# Nanobody edits against a TetR family transcriptional regulator

The target is a bacterial TetR family transcriptional regulator.

Target sequence: MTDKPYHHGNLRTELIEAGIDILNTEGLKGFSLRKVAAKCGVSHTAPYSHFRDIDALIMAMSEHVTNQFVESLSLFETGKANEEDAVLIIGKAYINFFKEHPPYFQFLFYHSGININLDKEDSQDYPPFAIFQKTAFDMFEKKGYKRESFPERLASLWSVVHGIVALLTNPNIKYSGDWQKVFQNIIK

Starting nanobody (both chains are numbered sequentially): QVQLQESGGGLVQPGGSLRLSCAASGRISRSDPTSWFRQAPGKEREFVAVALFKFNFTFYADSVQGRFTVSRDDAKNTVYLQMNSLKPEDTAVYYCAIIPPGTFSLDKAYWGQGTQVTVSS

Predicted structure:
Amino acid sequence: MTDKPYHHGNLRTELIEAGIDILNTEGLKGFSLRKVAAKCGVSHTAPYSHFRDIDALIMAMSEHVTNQFVESLSLFETGKANEEDAVLIIGKAYINFFKEHPPYFQFLFYHSGININLDKEDSQDYPPFAIFQKTAFDMFEKKGYKRESFPERLASLWSVVHGIVALLTNPNIKYSGDWQKVFQNIIK
Amino acid sequence: QVQLQESGGGLVQPGGSLRLSCAASGRISRSDPTSWFRQAPGKEREFVAVALFKFNFTFYADSVQGRFTVSRDDAKNTVYLQMNSLKPEDTAVYYCAIIPPGTFSLDKAYWGQGTQVTVSS
């Protein structure tokens, strides 16, 4: 069995990934740098060469996931044929990101402390959601929807995408079909 | 700066297949969006496909879905567009494009020179 990282010298990334797994499994009360070191097979002092304390590790975990999430949604200009296609593309990319990284869903929304305010009309502070919101609002404007309805319409669209991700990342829920096709059937 | 060169175009009968290549002079990051566009005479440039290989994600225009496939050979630093079941409507110059890290705009994309695909009997 080959569960070692591709790059053996990349301890920082290994500690981050192990941290995400441990935090998801044991919660904040069970989370410690010692446990992360043990999971990576290194001395319990080795993490301190990369992270000053546990809060620094949690911040690095959030940054690591957020930066990848932003990258995964960086398709809207390239894939955009029109605003409806852009929403379809970004929703499928959202679903795909968590399909490829199931532990990131639980970490982001249950442990990382991200703050999303759906009543906010201007750009969101959390960058992946700002991308999603802008894409949705551009489509709503093209459709001629009244601006007063945008927060409710965004909440509806996000509920579909987020709900699908919640289902596909839950190991107790079995579905052999294509969740991205399910998404497409709902919004088309 | 990355330079892109498409190849593999040509004349093919309806129902035929072609594989286009997009070779890059510099390293293509797997996290950079890689796209294919096409332009028929007298028409605007049209989206064909996009891939983010880092995330195992692809998206295709409705007109090519199920017929075209994007893939990558990391060792050759090359992206491919496999085109099957070709139709006369697929006749166009095909371009590959790569959007560099930290941008989200086609204005900043690297484009190839294009390769002609002609589908006719």

All structures and outcomes here come from computational prediction, and none has been measured in an experiment.

## The loops facing target Q68 to T78

Step 1 makes K54D in CDR2 and L106I in CDR3. K54 forms a salt bridge with target E71, while L106 only grazes target E77 and T78. The variant is far less likely to bind, by the model, so the start remains the parent sequence. It has no reliable predicted placement. An aspartate facing a glutamate could turn attraction into repulsion, though neither edit is tested alone.

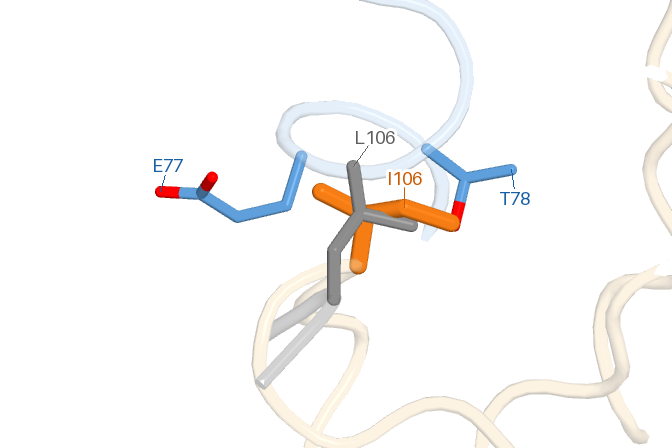
L106I near target E77 and T78, overlaid on the earlier pose, with the old side chain gray, the new one orange and target residues blue. Only one of the repeated predictions is pictured each time, with dashes for its possible hydrogen bonds; the text goes by what most predictions agree on, which may be fewer bonds.

Step 2 combines P33S in CDR1, F55Y in CDR2 and G102L in CDR3. P33 rests on target L75, and G102 has no consistent contact. F55 lies against target Q68, E71, S72 and F97, and its backbone hydrogen-bonds to target N96. The model rates this design more likely to bind, and it becomes the parent sequence. Y55 keeps those contacts and adds hydrogen bonds to target E71 and the Q68 backbone. L102 meets target V70 and makes a backbone hydrogen bond to S74, while S33 only brushes target S74 and L75. Any of the edits could be responsible.

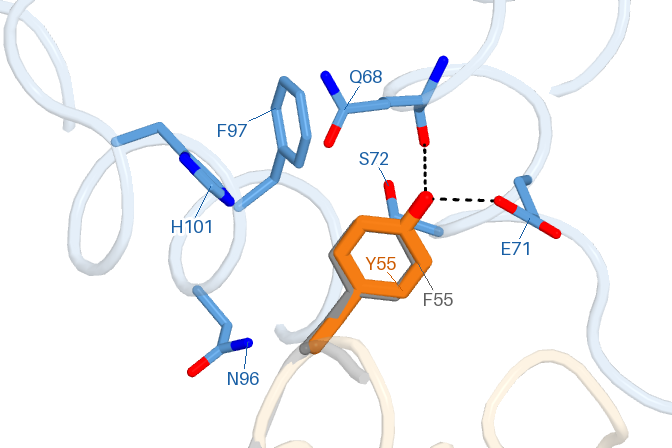
F55Y among target Q68, E71, S72, N96, F97 and H101.

Step 3 is the reversal Y55F, removing the hydroxyl that bonds to target Q68 and E71. The variant is about as likely to bind, by the model, and Y55 stays. F55 loses those bonds but keeps the ring contacts and the backbone bond to target N96. The ring probably matters more than the hydroxyl, which suggests the gain in step 2 owes more to the other edits.

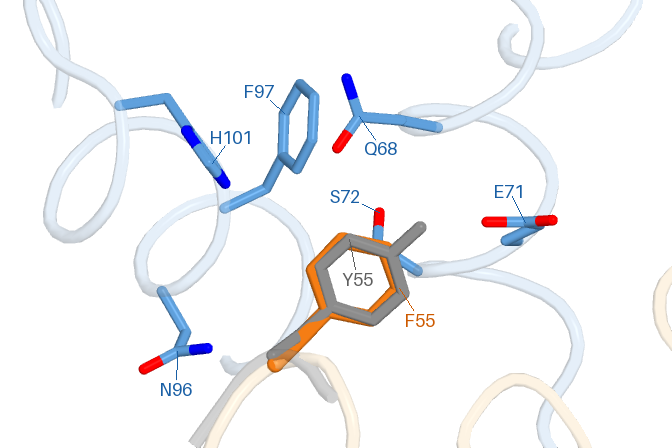
Y55F among target Q68, E71, S72, N96, F97 and H101.

Step 4 pairs L52Q in CDR2 with L106R in CDR3. L52 sits against target S72 and L75, and L106 skims target E77. By the model, the result is more likely to bind, and both edits enter the parent sequence. Q52 makes little contact, but R106 reaches target I131 and forms a backbone-to-backbone hydrogen bond with T78. Binder S33 now bonds to the target S74 backbone, and binder A109 and W111 bond to target E77, although some contacts elsewhere disappear. A better seating along the target's S74 to T78 loop may explain the gain, which cannot be assigned to either edit.

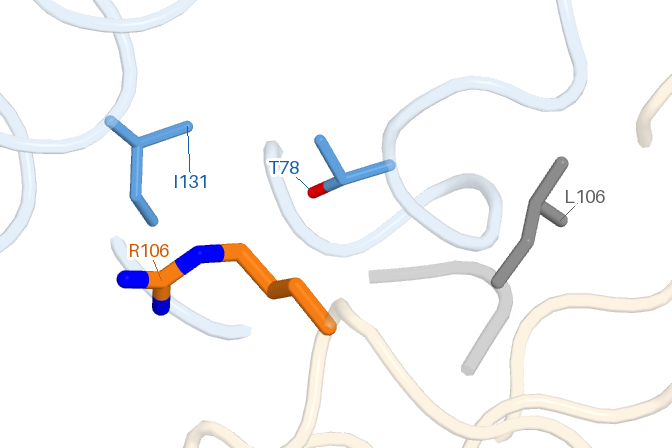
L106R with target T78 and I131, the old binder overlaid on the new pose.

Step 5 tries A109R in CDR3, where alanine touches target E77 and hydrogen-bonds to it through the backbone. The modelled chance of binding is about the same, so A109 is retained. R109 still touches target E77, but loses the hydrogen bond and forms no salt bridge. A nearby opposite charge evidently does not guarantee a useful pairing.

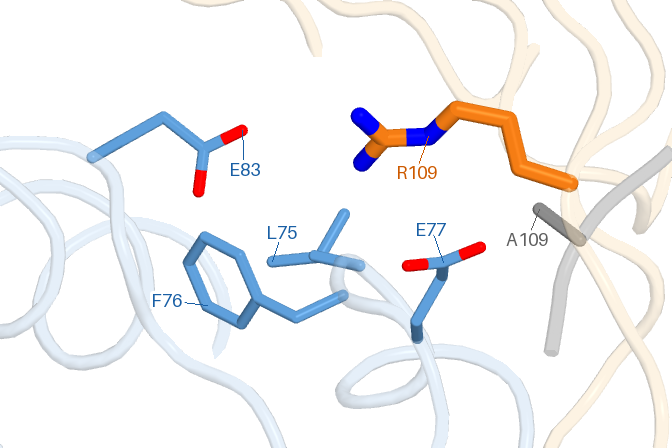
A109R beside target L75, F76, E77 and E83.

## CDR2 and the patch around target L75 and I89

Step 6 makes F57T in CDR2. The phenylalanine lies across target L75, I89, K92, A93 and N96. This variant is far less likely to bind, by the model, and is dropped. T57 offers only a hydrogen bond to target N96, and binder F59 loses target L88. A small polar side chain probably cannot replace a ring covering this largely nonpolar surface, which can include the carbon stem of a lysine.

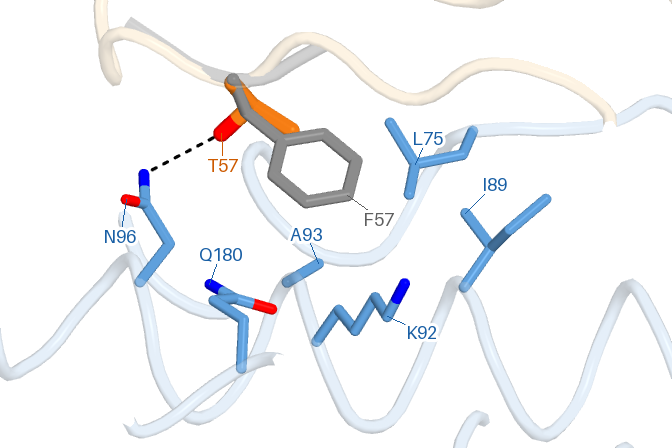
F57T with target L75, I89, K92, A93, N96 and Q180.

Step 7 brings together Y55F, F57L and L102K. Y55 occupies its site between target Q68 and H101, F57 covers its patch, and L102 now only grazes target E71. The model finds the combination far less likely to bind, leaving the parent sequence unchanged. L57 touches target S72, A93 and N96 but misses L75, I89 and K92. F55 makes none of the tyrosine's hydrogen bonds, and K102 hardly reaches target S74. Since Y55F alone was neutral, lost coverage at 57 is a reasonable suspect, though L102K may contribute.

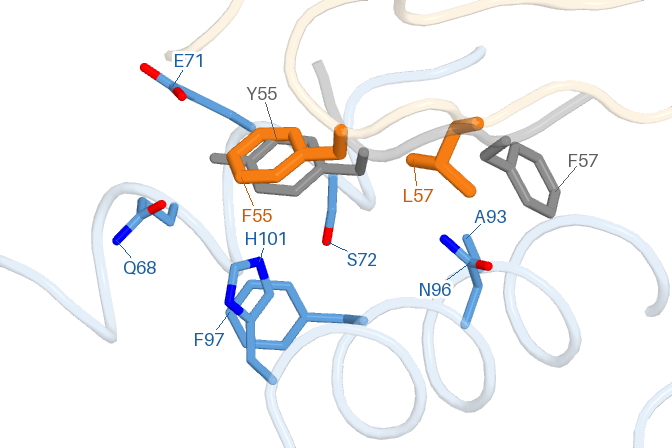
Y55F and F57L among target Q68, E71, S72, A93, N96, F97 and H101.

Step 8 is V50W, at a CDR2 valine that contacts target L75. The design is far less likely to bind, by the model, and V50 stays. No dependable pose emerges, so there are no new contacts to inspect. Tryptophan may simply be too bulky for the space beside target L75.

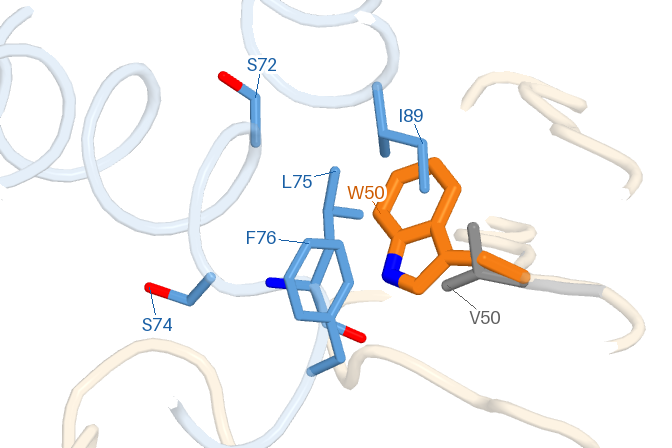
V50W overlaid on the earlier pose, with target S72, S74, L75, F76 and I89.

Step 9 introduces F57P and F59E in CDR2. F57 spans target L75 and I89 through N96, while F59 leans on target L88, I89 and K92. By the model, this pair is far less likely to bind, and it is discarded. The prediction cannot settle on a placement. Both rings are gone, proline may distort the backbone, and glutamate brings charge to a greasy surface, but these effects cannot be separated.

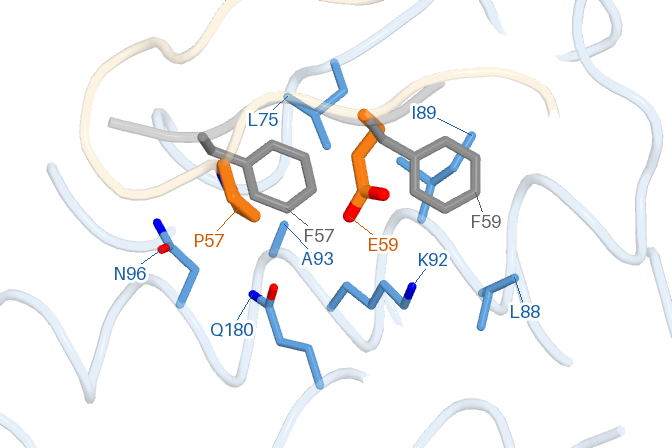
F57P and F59E overlaid on the earlier pose, with target L75, L88, I89, K92, A93, N96 and Q180.

## CDR3, CDR1 and the neighboring CDR2 rings

Step 10 makes F104Y in CDR3, where the ring touches target V70 and P127. The variant is more likely to bind, by the model, and becomes the parent sequence. Y104 itself has no persistent target contact, while binder S31 gains contact with target E71 and binder I99 with target L75. The effect may be indirect, through a shift in the loop, but the contacts do not really explain it.

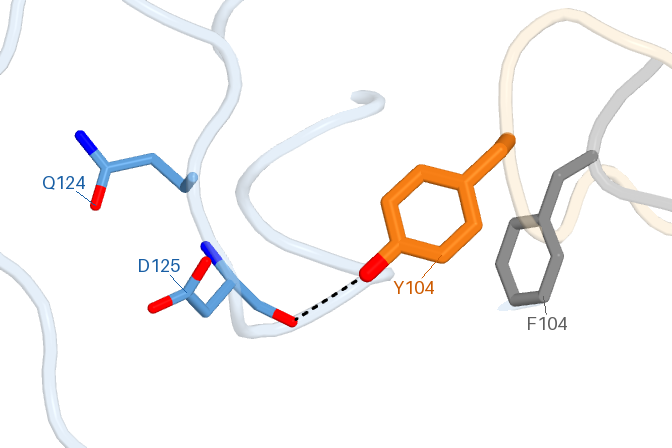
F104Y near target Q124 and D125, the old binder overlaid on the new pose.

Step 11 combines S31G in CDR1 with F57G and L102W. S31 hydrogen-bonds to target E71, and F57 covers its usual patch. L102 touches target S74 and I131, with a backbone hydrogen bond to S74. The model judges the design less likely to bind, and it is set aside. All the new residues make only glancing contact: G31 with target E71, G57 with N96 and W102 with S74. Losing the ring plausibly contributes, though the contacts do not explain why the drop is milder than with F57T.

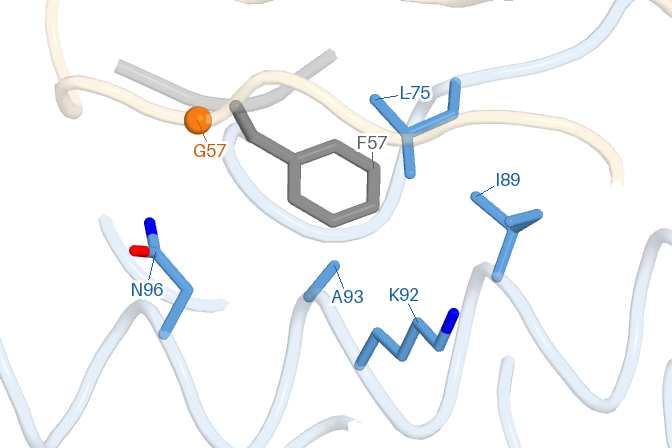
F57G with target L75, I89, K92, A93 and N96.

Step 12 tries S33V. The serine touches target L75 and hydrogen-bonds to the target S74 backbone. This variant is far less likely to bind, by the model, so S33 remains. V33 still touches target L75 but has no hydroxyl to bond with. Binder I99 also loses target L75, and binder L102 loses its bond to target S74. The missing hydroxyl, the branched shape or both may unsettle this cluster.

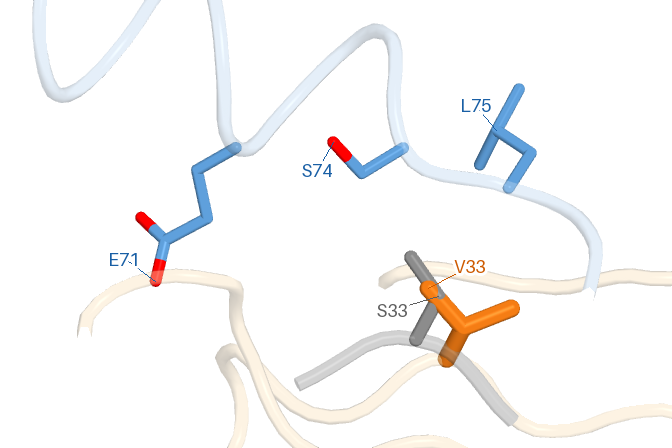
S33V beside target E71, S74 and L75.

Step 13 is F57I, replacing the ring that contacts target L75, I89, K92, A93 and N96. By the model, the result is far less likely to bind, and F57 is kept. I57 reaches only target S72 and L75, while binder Y55 loses target F97 and binder F59 loses target L88. Being hydrophobic seems insufficient here, and the breadth of the flat ring probably matters.

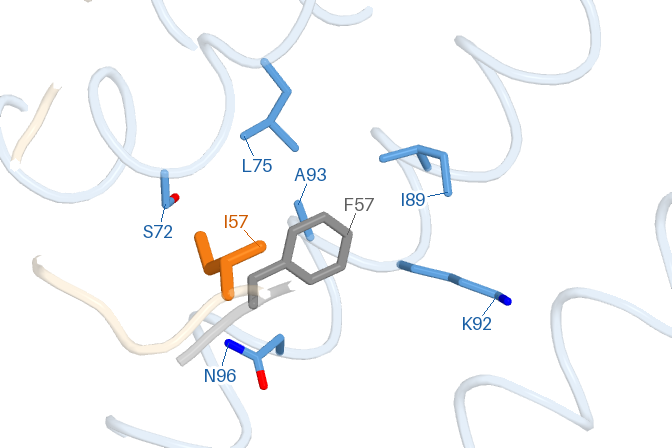
F57I with target S72, L75, I89, K92, A93 and N96.

Step 14 pairs S33T with I99V in CDR3. S33 bonds to the target S74 backbone and touches L75, and I99 rests against target L75 and F76. The pair is far less likely to bind, by the model, and is not carried forward. T33 preserves the serine's contacts, but V99 touches target E77 instead of L75 and F76, and binder L102 again loses its bond to target S74. The shorter residue at 99 could be the cause, as could branching at 33, which threonine shares with valine.

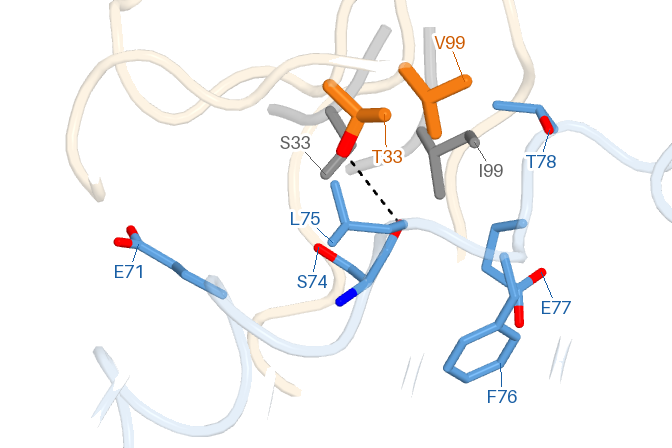
S33T and I99V with target E71, S74, L75, F76, E77 and T78.

Step 15 makes Y55F together with T103M in CDR3. Y55 has its ring contacts and bonds to target Q68, E71 and N96, while T103 just brushes target V70. The model finds this design about as likely to bind, and the parent sequence stands. F55 keeps the ring contacts and backbone bond, and M103 settles against target V70 with no evident net benefit. The hydroxyl at 55 again looks dispensable.

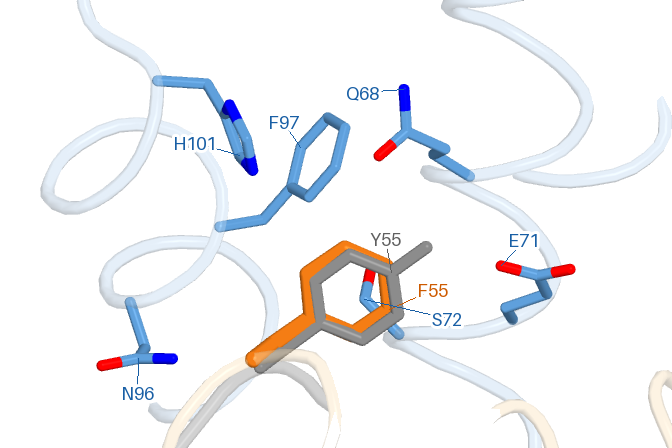
Y55F among target Q68, E71, S72, N96, F97 and H101.

Step 16 is Y55H, at the tyrosine lying against target Q68, E71, S72, F97 and H101. The variant is neither more nor less likely to bind, by the model, and Y55 stays. H55 retains the hydrogen bonds and the ring contacts except that with target H101. This site appears to accept several kinds of aromatic ring.

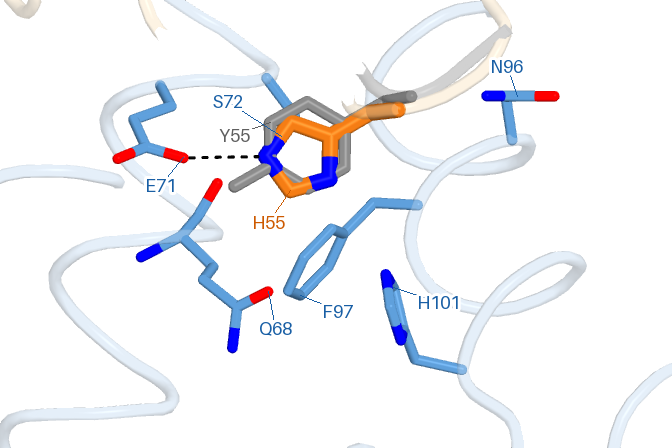
Y55H among target Q68, E71, S72, N96, F97 and H101.

## The whole interface

The best design is the one from step 10, carrying P33S, L52Q, F55Y, G102L, F104Y and L106R. It is far more likely to bind than the start, by the model, and its interface is predicted with confidence.

Final sequence: QVQLQESGGGLVQPGGSLRLSCAASGRISRSDSTSWFRQAPGKEREFVAVAQFKYNFTFYADSVQGRFTVSRDDAKNTVYLQMNSLKPEDTAVYYCAIIPPLTYSRDKAYWGQGTQVTVSS

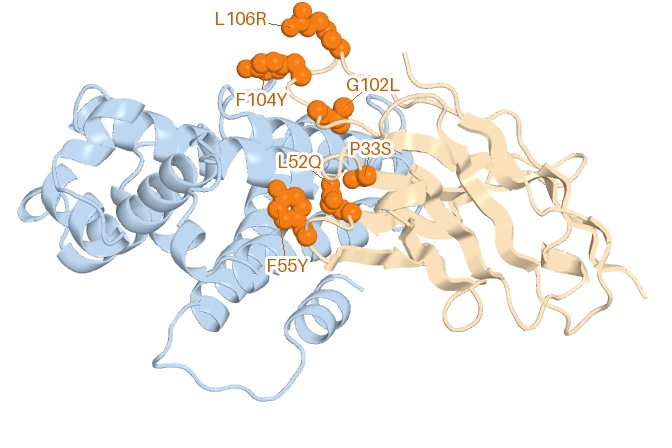
The final complex, with the target pale blue, the binder pale orange and side chains that differ from the start as orange spheres.

The predictions favor a binder that covers the target surface around L75, L88, I89, K92 and A93 with phenylalanines at 57 and 59. The evidence is strongest for F57, since every variant replacing it fares worse. Binder position 55 suits an aromatic ring against target Q68, E71, S72 and F97, with tyrosine, phenylalanine and histidine performing alike.

Around target S74 to F76, the predictions favor serine at binder position 33, a compact valine at 50 and, less certainly, isoleucine at 99 and leucine at 102. Binder K54 and S31 supply polar partners for target E71, as W111 does for target E77. Tyrosine is preferred to phenylalanine at 104 for unclear reasons, and Q52 and R106 are supported only as a pair.

The changes to avoid are losing the ring at 57, putting tryptophan at 50 and putting valine at 33. Acidic residues at 54 or 59 and threonine at 33 also look risky, although each was tried only alongside another edit.